# Substitutions in a nanobody directed at the metallothiol transferase FosB

The surface covered by the nanobody consisted of loops, adjoining strands and a short helical stretch of the metallothiol transferase FosB from Alkalicoccobacillus. It mixed aromatic and aliphatic side chains with charges of both signs. All structures and outcomes described here were computed, and none was tested experimentally.

Target sequence: MIQGLGHITFSVTNMARSVRFYQAILGASPTVHGEKTAYFEVAGLWIALNLEDGIPRKDIYDSYTHVAFSVRSQDLTRLRLLLESIDADILPGRNRSVEGEGDSIYFRDPDGHLLEFHTGNITQRKEHYKKTNPSLLTNFND

Starting nanobody: QVQLVESGGGLVQVGGSLRLSCVVSGSVRSLNLIGWYRQAPGKRREMVADIDFKRDIKYAGSVKGRFTISRDNAKKTSYLQMNNVKPEDTGVYYCRLQNKKEYWGQGTQVTVSS

Computed backbone of the complex, before any changes:
Amino acid sequence: MIQGLGHITFSVTNMARSVRFYQAILGASPTVHGEKTAYFEVAGLWIALNLEDGIPRKDIYDSYTHVAFSVRSQDLTRLRLLLESIDADILPGRNRSVEGEGDSIYFRDPDGHLLEFHTGNITQRKEHYKKTNPSLLTNFND
Amino acid sequence: QVQLVESGGGLVQVGGSLRLSCVVSGSVRSLNLIGWYRQAPGKRREMVADIDFKRDIKYAGSVKGRFTISRDNAKKTSYLQMNNVKPEDTGVYYCRLQNKKEYWGQGTQVTVSS
Repeated sequence: MIQGLGHITFSVTNMARSVRFYQAILGASPTVHGEKTAYFEVAGLWIALNLEDGIPRKDIYDSYTHVAFSVRSQDLTRLRLLLESIDADILPGRNRSVEGEGDSIYFRDPDGHLLEFHTGNITQRKEHYKKTNPSLLTNFND
Repeated sequence: QVQLVESGGGLVQVGGSLRLSCVVSGSVRSLNLIGWYRQAPGKRREMVADIDFKRDIKYAGSVKGRFTISRDNAKKTSYLQMNNVKPEDTGVYYCRLQNKKEYWGQGTQVTVSS
């Protein structure tokens, strides 16, 4: 049986640049750091960076595939300022959250991987759907 | 060095159709939020439609159901299909890209004649 999420690996074109970026957004230094590999351990997460040259990267920018980091609502303004201070590619916030869905900041890492700071959780999202679109819920009973 | 070039404008009869294109070139990797604005003489520039990186679309109420916005990420292009056009659709149509910076095209004239 699956025990949990082991790690997430990001393919990067410049290790030093990506280490600086992830060090800033994760608030931690890497615990493993070499020429082709860096690991971060934060909040029970294992985030890996692998150096990969010579692969196409344009399709990364076209995908909605992303990683969301859970953050507290009170930290969201500070995290936006942090992202601005490192000149991150912050995507426009067009839709303010509907009450019950949480708030998000979407941004890209230096290689185009889509990331999110998100204040909601799955329990909150399911409660929201009970009110607005209950047909999306598959099982209410244990 | 980002450029937005609109095309497809021109003269169209009331009830007709027209398709606008906006090609984005230069050092652009993604179309985070791309859309169309228009300006009639003596009026403020108004949003017509936009589409974000999540493919979420917003239309102005005056064009909803008549216009369709789309995007082709591989070509770095946005399209505005204008159907059942009305005299009030006359104006200069501008492409807008909101990435880290905001970029505008030079505009293309659409004239709806009766």

Residues are numbered sequentially along each chain, without an antibody numbering scheme. Every substitution was in the nanobody, and each candidate was compared with its parent, the best design up to that point.

## Lysine in place of Arg29, glutamate in place of Asp56

Lysine in place of Arg29 (CDR1), with glutamate in place of Asp56 (CDR2), was predicted to strengthen binding. Lys29 still lay against the target's Tyr61 but lost arginine's hydrogen bond to it, while Glu56 kept a backbone hydrogen bond to the target's Arg94. These contacts did not explain the gain. The candidate became the parent.

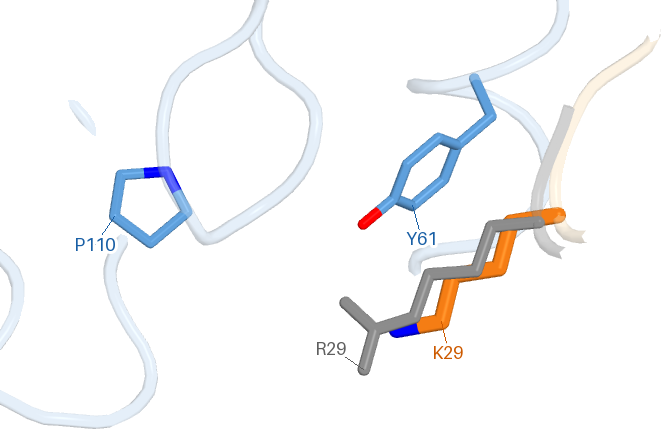
Lysine (orange) in place of Arg29 (gray), with the target's Tyr61 and Pro110 (blue). The close-ups each come from a single predicted structure, whose polar contacts are dashed; a bond that most other predictions lack is treated as absent in the text.

## Lysine in place of Asn32

Lysine in place of Asn32 (CDR1) was predicted to weaken binding greatly. Asparagine had rested on the target's Leu91 and Pro92, whereas the candidate could not be placed reliably. A long, positive side chain may have been poorly suited to a site near the target's Arg108.

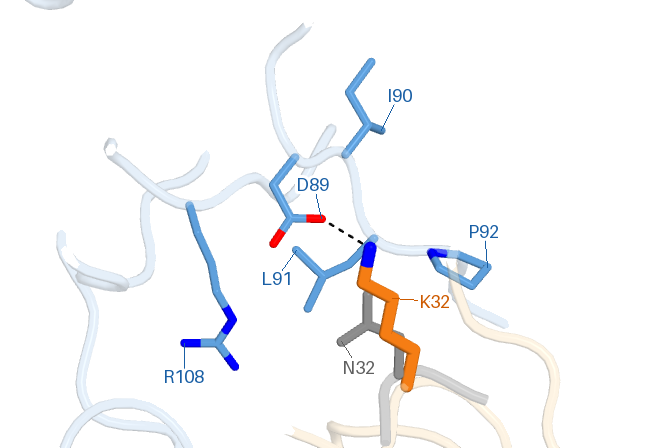
Lysine in place of Asn32, with the target's Asp89, Ile90, Leu91, Pro92 and Arg108.

## Proline in place of Leu33, tyrosine in place of Glu56

Together, proline in place of Leu33 (CDR1) and tyrosine in place of Glu56 were predicted to destabilize the complex severely. Leu33 had touched the target's Pro92 and Arg94, and Glu56 had bonded to Arg94, but no dependable binding position remained. Proline may have distorted the backbone, although either substitution could have been responsible.

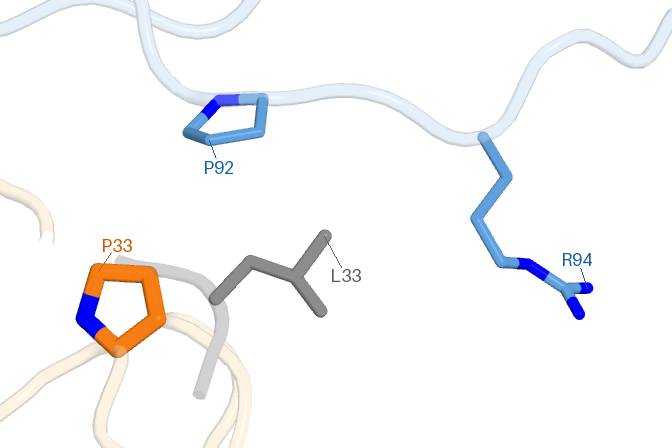
Proline in place of Leu33, with the target's Pro92 and Arg94.

## Serine in place of Asn32, glycine in place of Asp50

With serine in place of Asn32 and glycine in place of Asp50 (CDR2), predicted binding weakened sharply. Serine scarcely reached the target's Leu91 and Pro92, and glycine could not form the salt bridge to its Arg94. Packing and charge pairing were thus lost together.

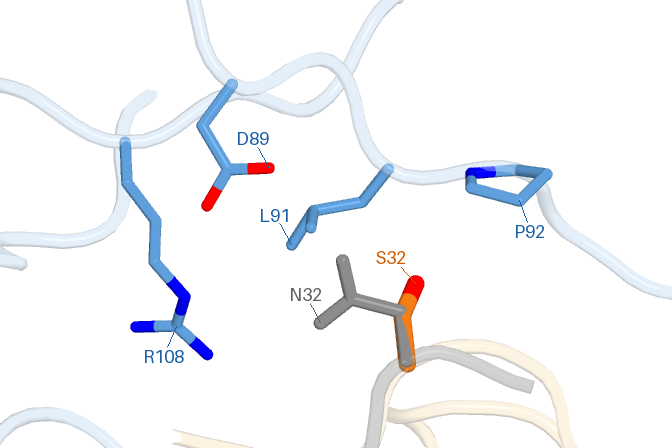
Serine in place of Asn32, with the target's Asp89, Leu91, Pro92 and Arg108.

## Asparagine in place of Phe53, glutamate in place of Ile57

Asparagine in place of Phe53 and glutamate in place of Ile57, both in CDR2, were predicted to weaken binding drastically. The candidate's placement was uncertain. Phe53 had nestled among the target's Tyr64, Leu91, Tyr106 and Leu114, while Ile57 had only grazed Arg94. Removing the ring from this hydrophobic patch was the likelier cause, though it was not tested alone.

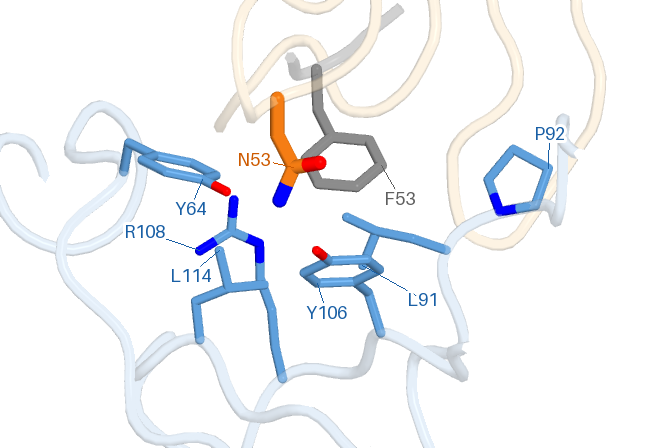
Asparagine in place of Phe53, with the target's Tyr64, Leu91, Pro92, Tyr106, Arg108 and Leu114.

## Asparagine in place of Ile57, glutamate in place of Lys58

Asparagine in place of Ile57, combined with glutamate in place of Lys58 (CDR2), was predicted to stabilize the complex. Lys58 had held a positive charge beside the target's Arg94, where Glu58 now formed a salt bridge. Position 57 remained peripheral, and the nanobody's Leu33 lost contact with Arg94. Turning repulsion into attraction plausibly explained the gain, and both substitutions were carried forward.

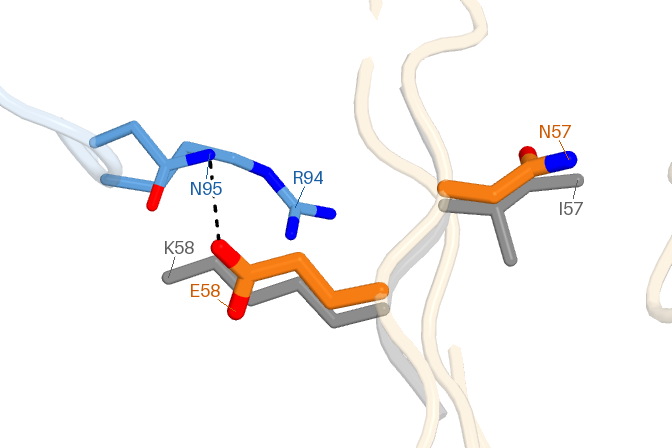
Glutamate in place of Lys58 and asparagine in place of Ile57, with the target's Arg94 and Asn95.

## Asparagine in place of Leu33, arginine in place of Lys54

The candidate with asparagine in place of Leu33 and arginine in place of Lys54 (CDR2) was predicted to bind far more weakly. Asn33 still met the target's Pro92, though with a polar group. Arg54 kept lysine's contact with the target's Tyr64, lost that with Tyr106, and approached the like charges of Arg94 and Arg96. The nanobody's Asn32 traded packing against Pro92 for a hydrogen bond to Arg108, and Glu58 stopped lying against Arg94. Repulsion and poorer packing may both have contributed.

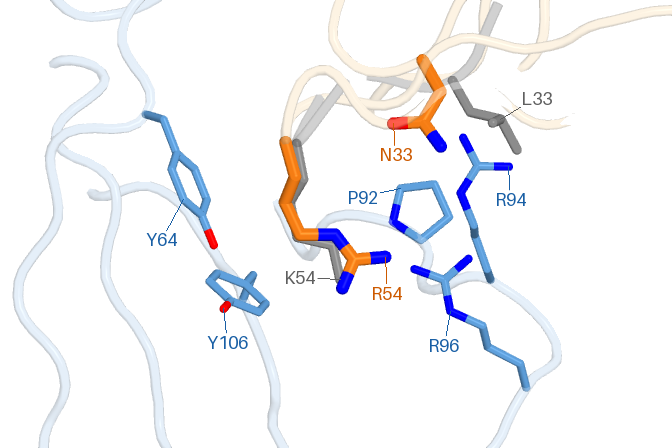
Arginine in place of Lys54 and asparagine in place of Leu33, with the target's Tyr64, Pro92, Arg94, Arg96 and Tyr106.

## Proline in place of Ile51, isoleucine in place of Arg55

Proline in place of Ile51 and isoleucine in place of Arg55, both in CDR2, were predicted to destabilize the complex greatly. No reliable arrangement emerged, although the original residues had only brushed the target's Arg94 and Asp62, respectively. Lost contacts explained little, and proline may instead have disturbed the shape of CDR2.

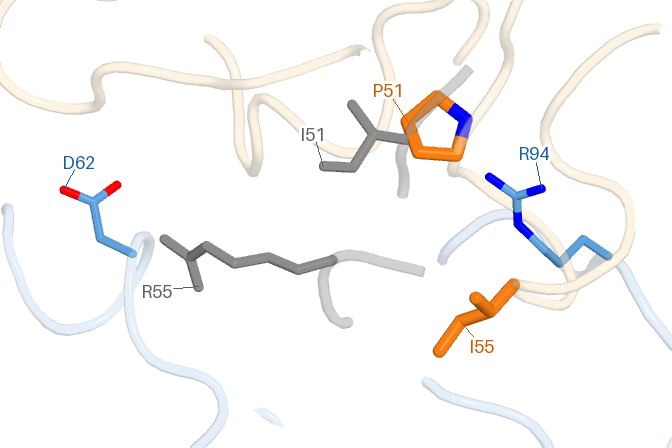
Proline in place of Ile51 and isoleucine in place of Arg55, laid onto the parent's pose, with the target's Asp62 and Arg94.

## Glutamine in place of Asn57

Glutamine in place of Asn57 left predicted binding essentially unchanged. Both amides made only marginal contact with the target's Arg94, so the extra length apparently offered nothing. The parent was retained.

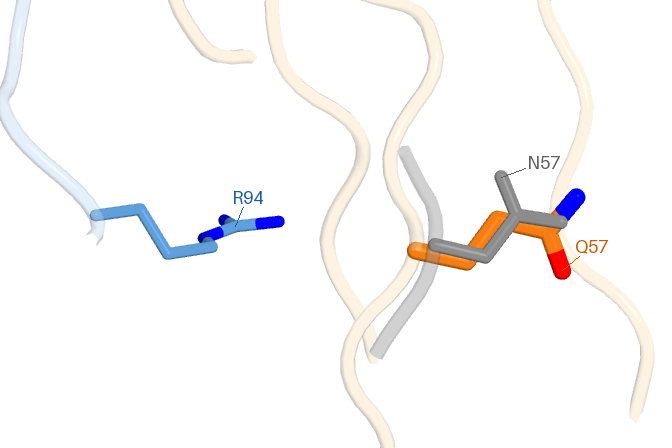
Glutamine in place of Asn57, with the target's Arg94.

## Aspartate in place of Asn32

Aspartate in place of Asn32 was predicted to strengthen binding. Similar in shape to asparagine, it preserved the packing against the target's Leu91 and Pro92 and added a salt bridge to Arg108, which apparently outweighed the nearby negative charge of the target's Asp89. The nanobody's Glu58 also switched its salt bridge from Arg94 to Arg96. This candidate became the parent.

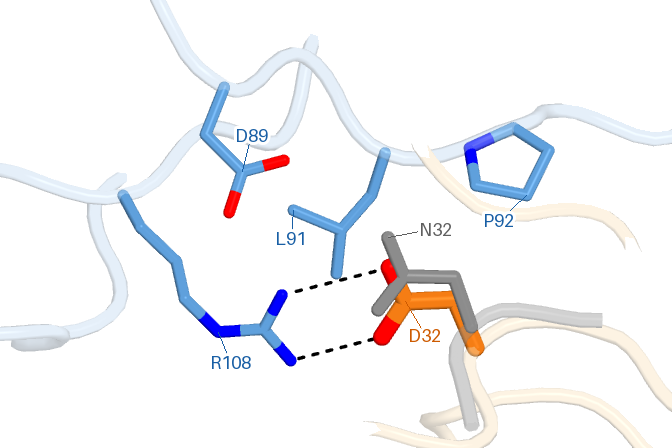
Aspartate in place of Asn32, with the target's Asp89, Leu91, Pro92 and Arg108.

## Glutamate in place of Leu33, glycine in place of Arg55

Glutamate in place of Leu33, alongside glycine in place of Arg55, was predicted to weaken binding greatly. Glu33 set a charge against the target's nonpolar Pro92, and Gly55 lost the hydrogen bond that arginine made in this parent to the backbone of the target's Asp62. The nanobody's Glu58 moved its salt bridge from Arg96 back to Arg94 but no longer packed there. Either substitution might have caused the decline.

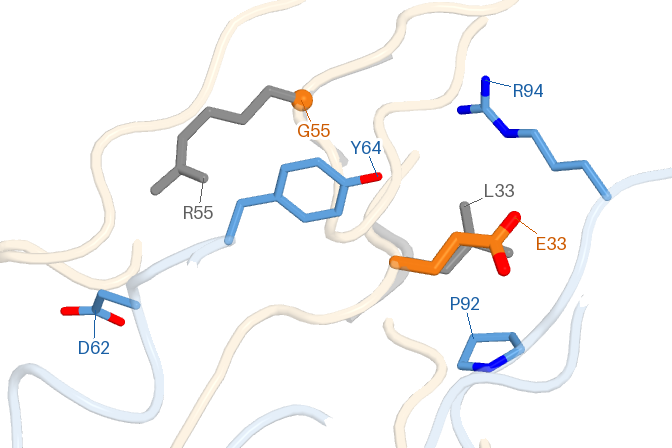
Glutamate in place of Leu33 and glycine in place of Arg55, with the target's Asp62, Tyr64, Pro92 and Arg94.

## Glycine in place of Asp50

On its own, glycine in place of Asp50 was predicted to destabilize the complex severely. Its salt bridge to the target's Arg94 vanished, as did the packing of the nanobody's Asp52 against Arg94 and the bridge from Glu58 to Arg96. A new bridge from Glu56 to Arg94 did not compensate, suggesting that Asp50 helped organize this charged cluster. Its loss might also have sufficed to explain the earlier result with Ser32.

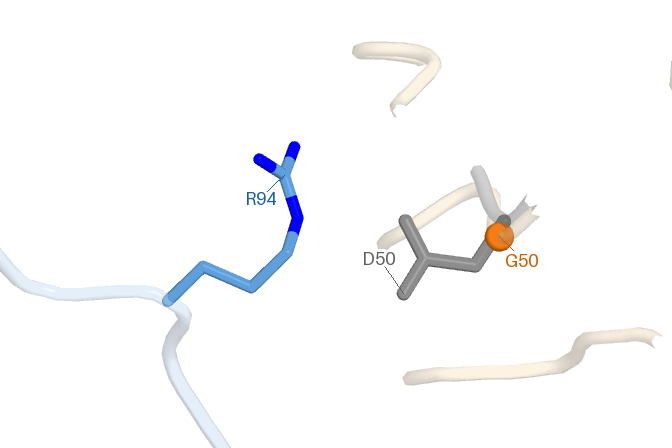
Glycine in place of Asp50, with the target's Arg94.

## Isoleucine in place of Val28, glycine in place of Arg55

Isoleucine in place of Val28 (CDR1), with glycine in place of Arg55, made no appreciable difference to predicted binding, and the parent was kept. Neither residue at position 28 touched the target steadily. The hydrogen bond to the target's Asp62 backbone was again lost, while the nanobody's Lys76 and Glu58 gained salt bridges to Asp62 and Arg94, respectively. Arg55 therefore seemed dispensable, pointing to Glu33 as the main liability in the earlier pairing.

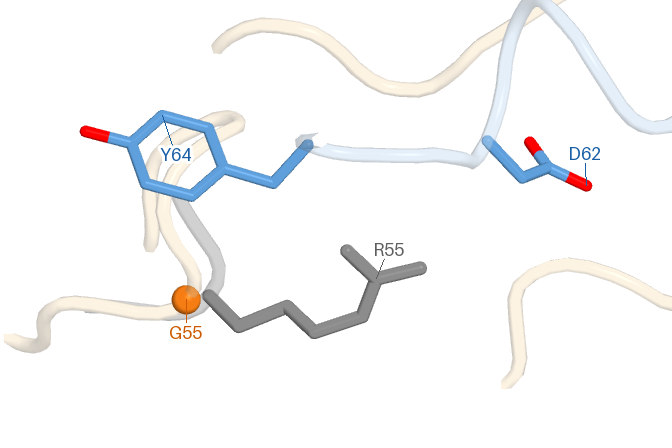
Glycine in place of Arg55, with the target's Asp62 and Tyr64.

## Isoleucine in place of Leu33, methionine in place of Glu58

Predicted binding weakened with isoleucine in place of Leu33 and methionine in place of Glu58. Contacts with the target's Pro92 and Arg94 persisted, but neutral methionine could not keep the salt bridge to Arg96. That loss was a plausible cause, although isoleucine's different branching may also have mattered.

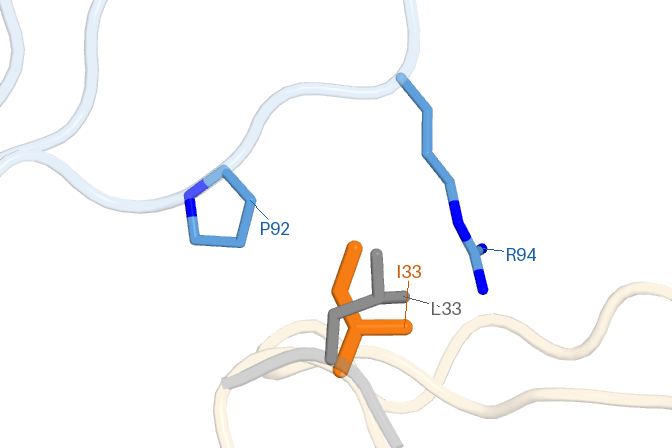
Isoleucine in place of Leu33, with the target's Pro92 and Arg94.

## Glutamate in place of Asp52

Glutamate in place of Asp52 (CDR2) was predicted to weaken binding greatly. It retained the packing and salt bridge with the target's Arg94 and additionally touched Gly93. However, the nanobody's Phe53 lost contact with Tyr106, and Arg55 gave up its bond to Asp62 and neared the positive Arg96. One extra methylene group appeared enough to displace the loop.

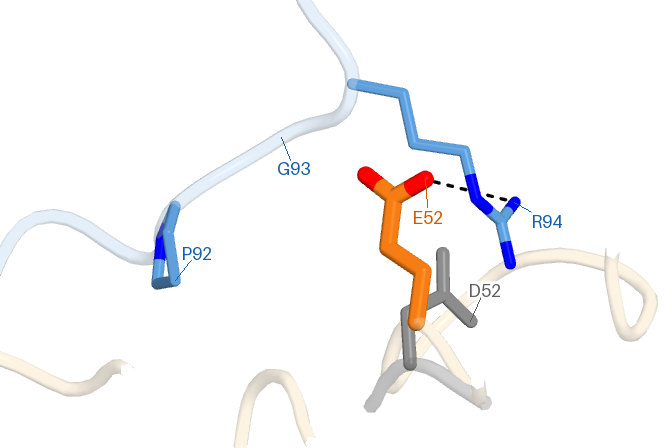
Glutamate in place of Asp52, with the target's Pro92, Gly93 and Arg94.

## The resulting design and the target's preferences

The best design overall was the candidate that introduced Asp32, which also carried Lys29, Glu56, Asn57 and Glu58. It was predicted to bind far more strongly than the starting nanobody, with moderate confidence in the modelled interface.

Final nanobody: QVQLVESGGGLVQVGGSLRLSCVVSGSVKSLDLIGWYRQAPGKRREMVADIDFKRENEYAGSVKGRFTISRDNAKKTSYLQMNNVKPEDTGVYYCRLQNKKEYWGQGTQVTVSS

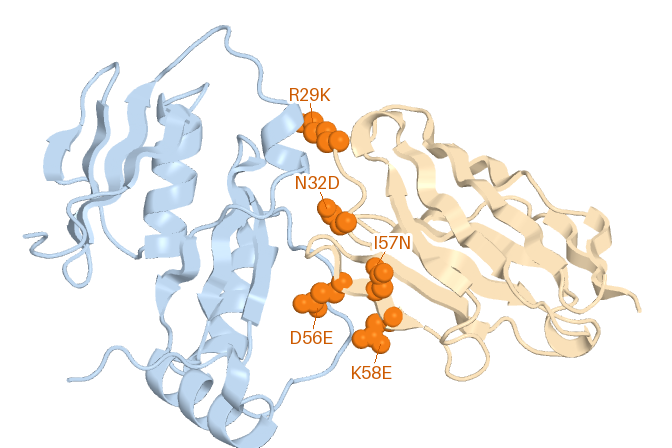
The final complex, with the target in pale blue, the nanobody in pale orange and the side chains that differ from the start as orange spheres.

The predictions favored acidic nanobody residues facing the target's arginines: aspartate at 50 and 52 for Arg94, aspartate at 32 for Arg108, and glutamate at 58 for Arg94 or Arg96. They also supported keeping Phe53 in the hydrophobic patch, Leu33 against the target's Pro92 and Lys54 against its Tyr64 and Tyr106, although these three were only changed in pairs of substitutions. Nanobody positions 28, 55 and 57 tolerated some change, while the salt bridge from Lys100 (CDR3) to the target's Asp87 went untested.

The predictions argued against lysine at 32, glycine at 50 and even a slightly longer acid at 52. Less directly, they disfavored lysine at 58, arginine at 54, polar residues at 33 or 53, and proline at 33 or 51. Overall, they favored negative charges of the right reach, arranged around undisturbed hydrophobic contacts.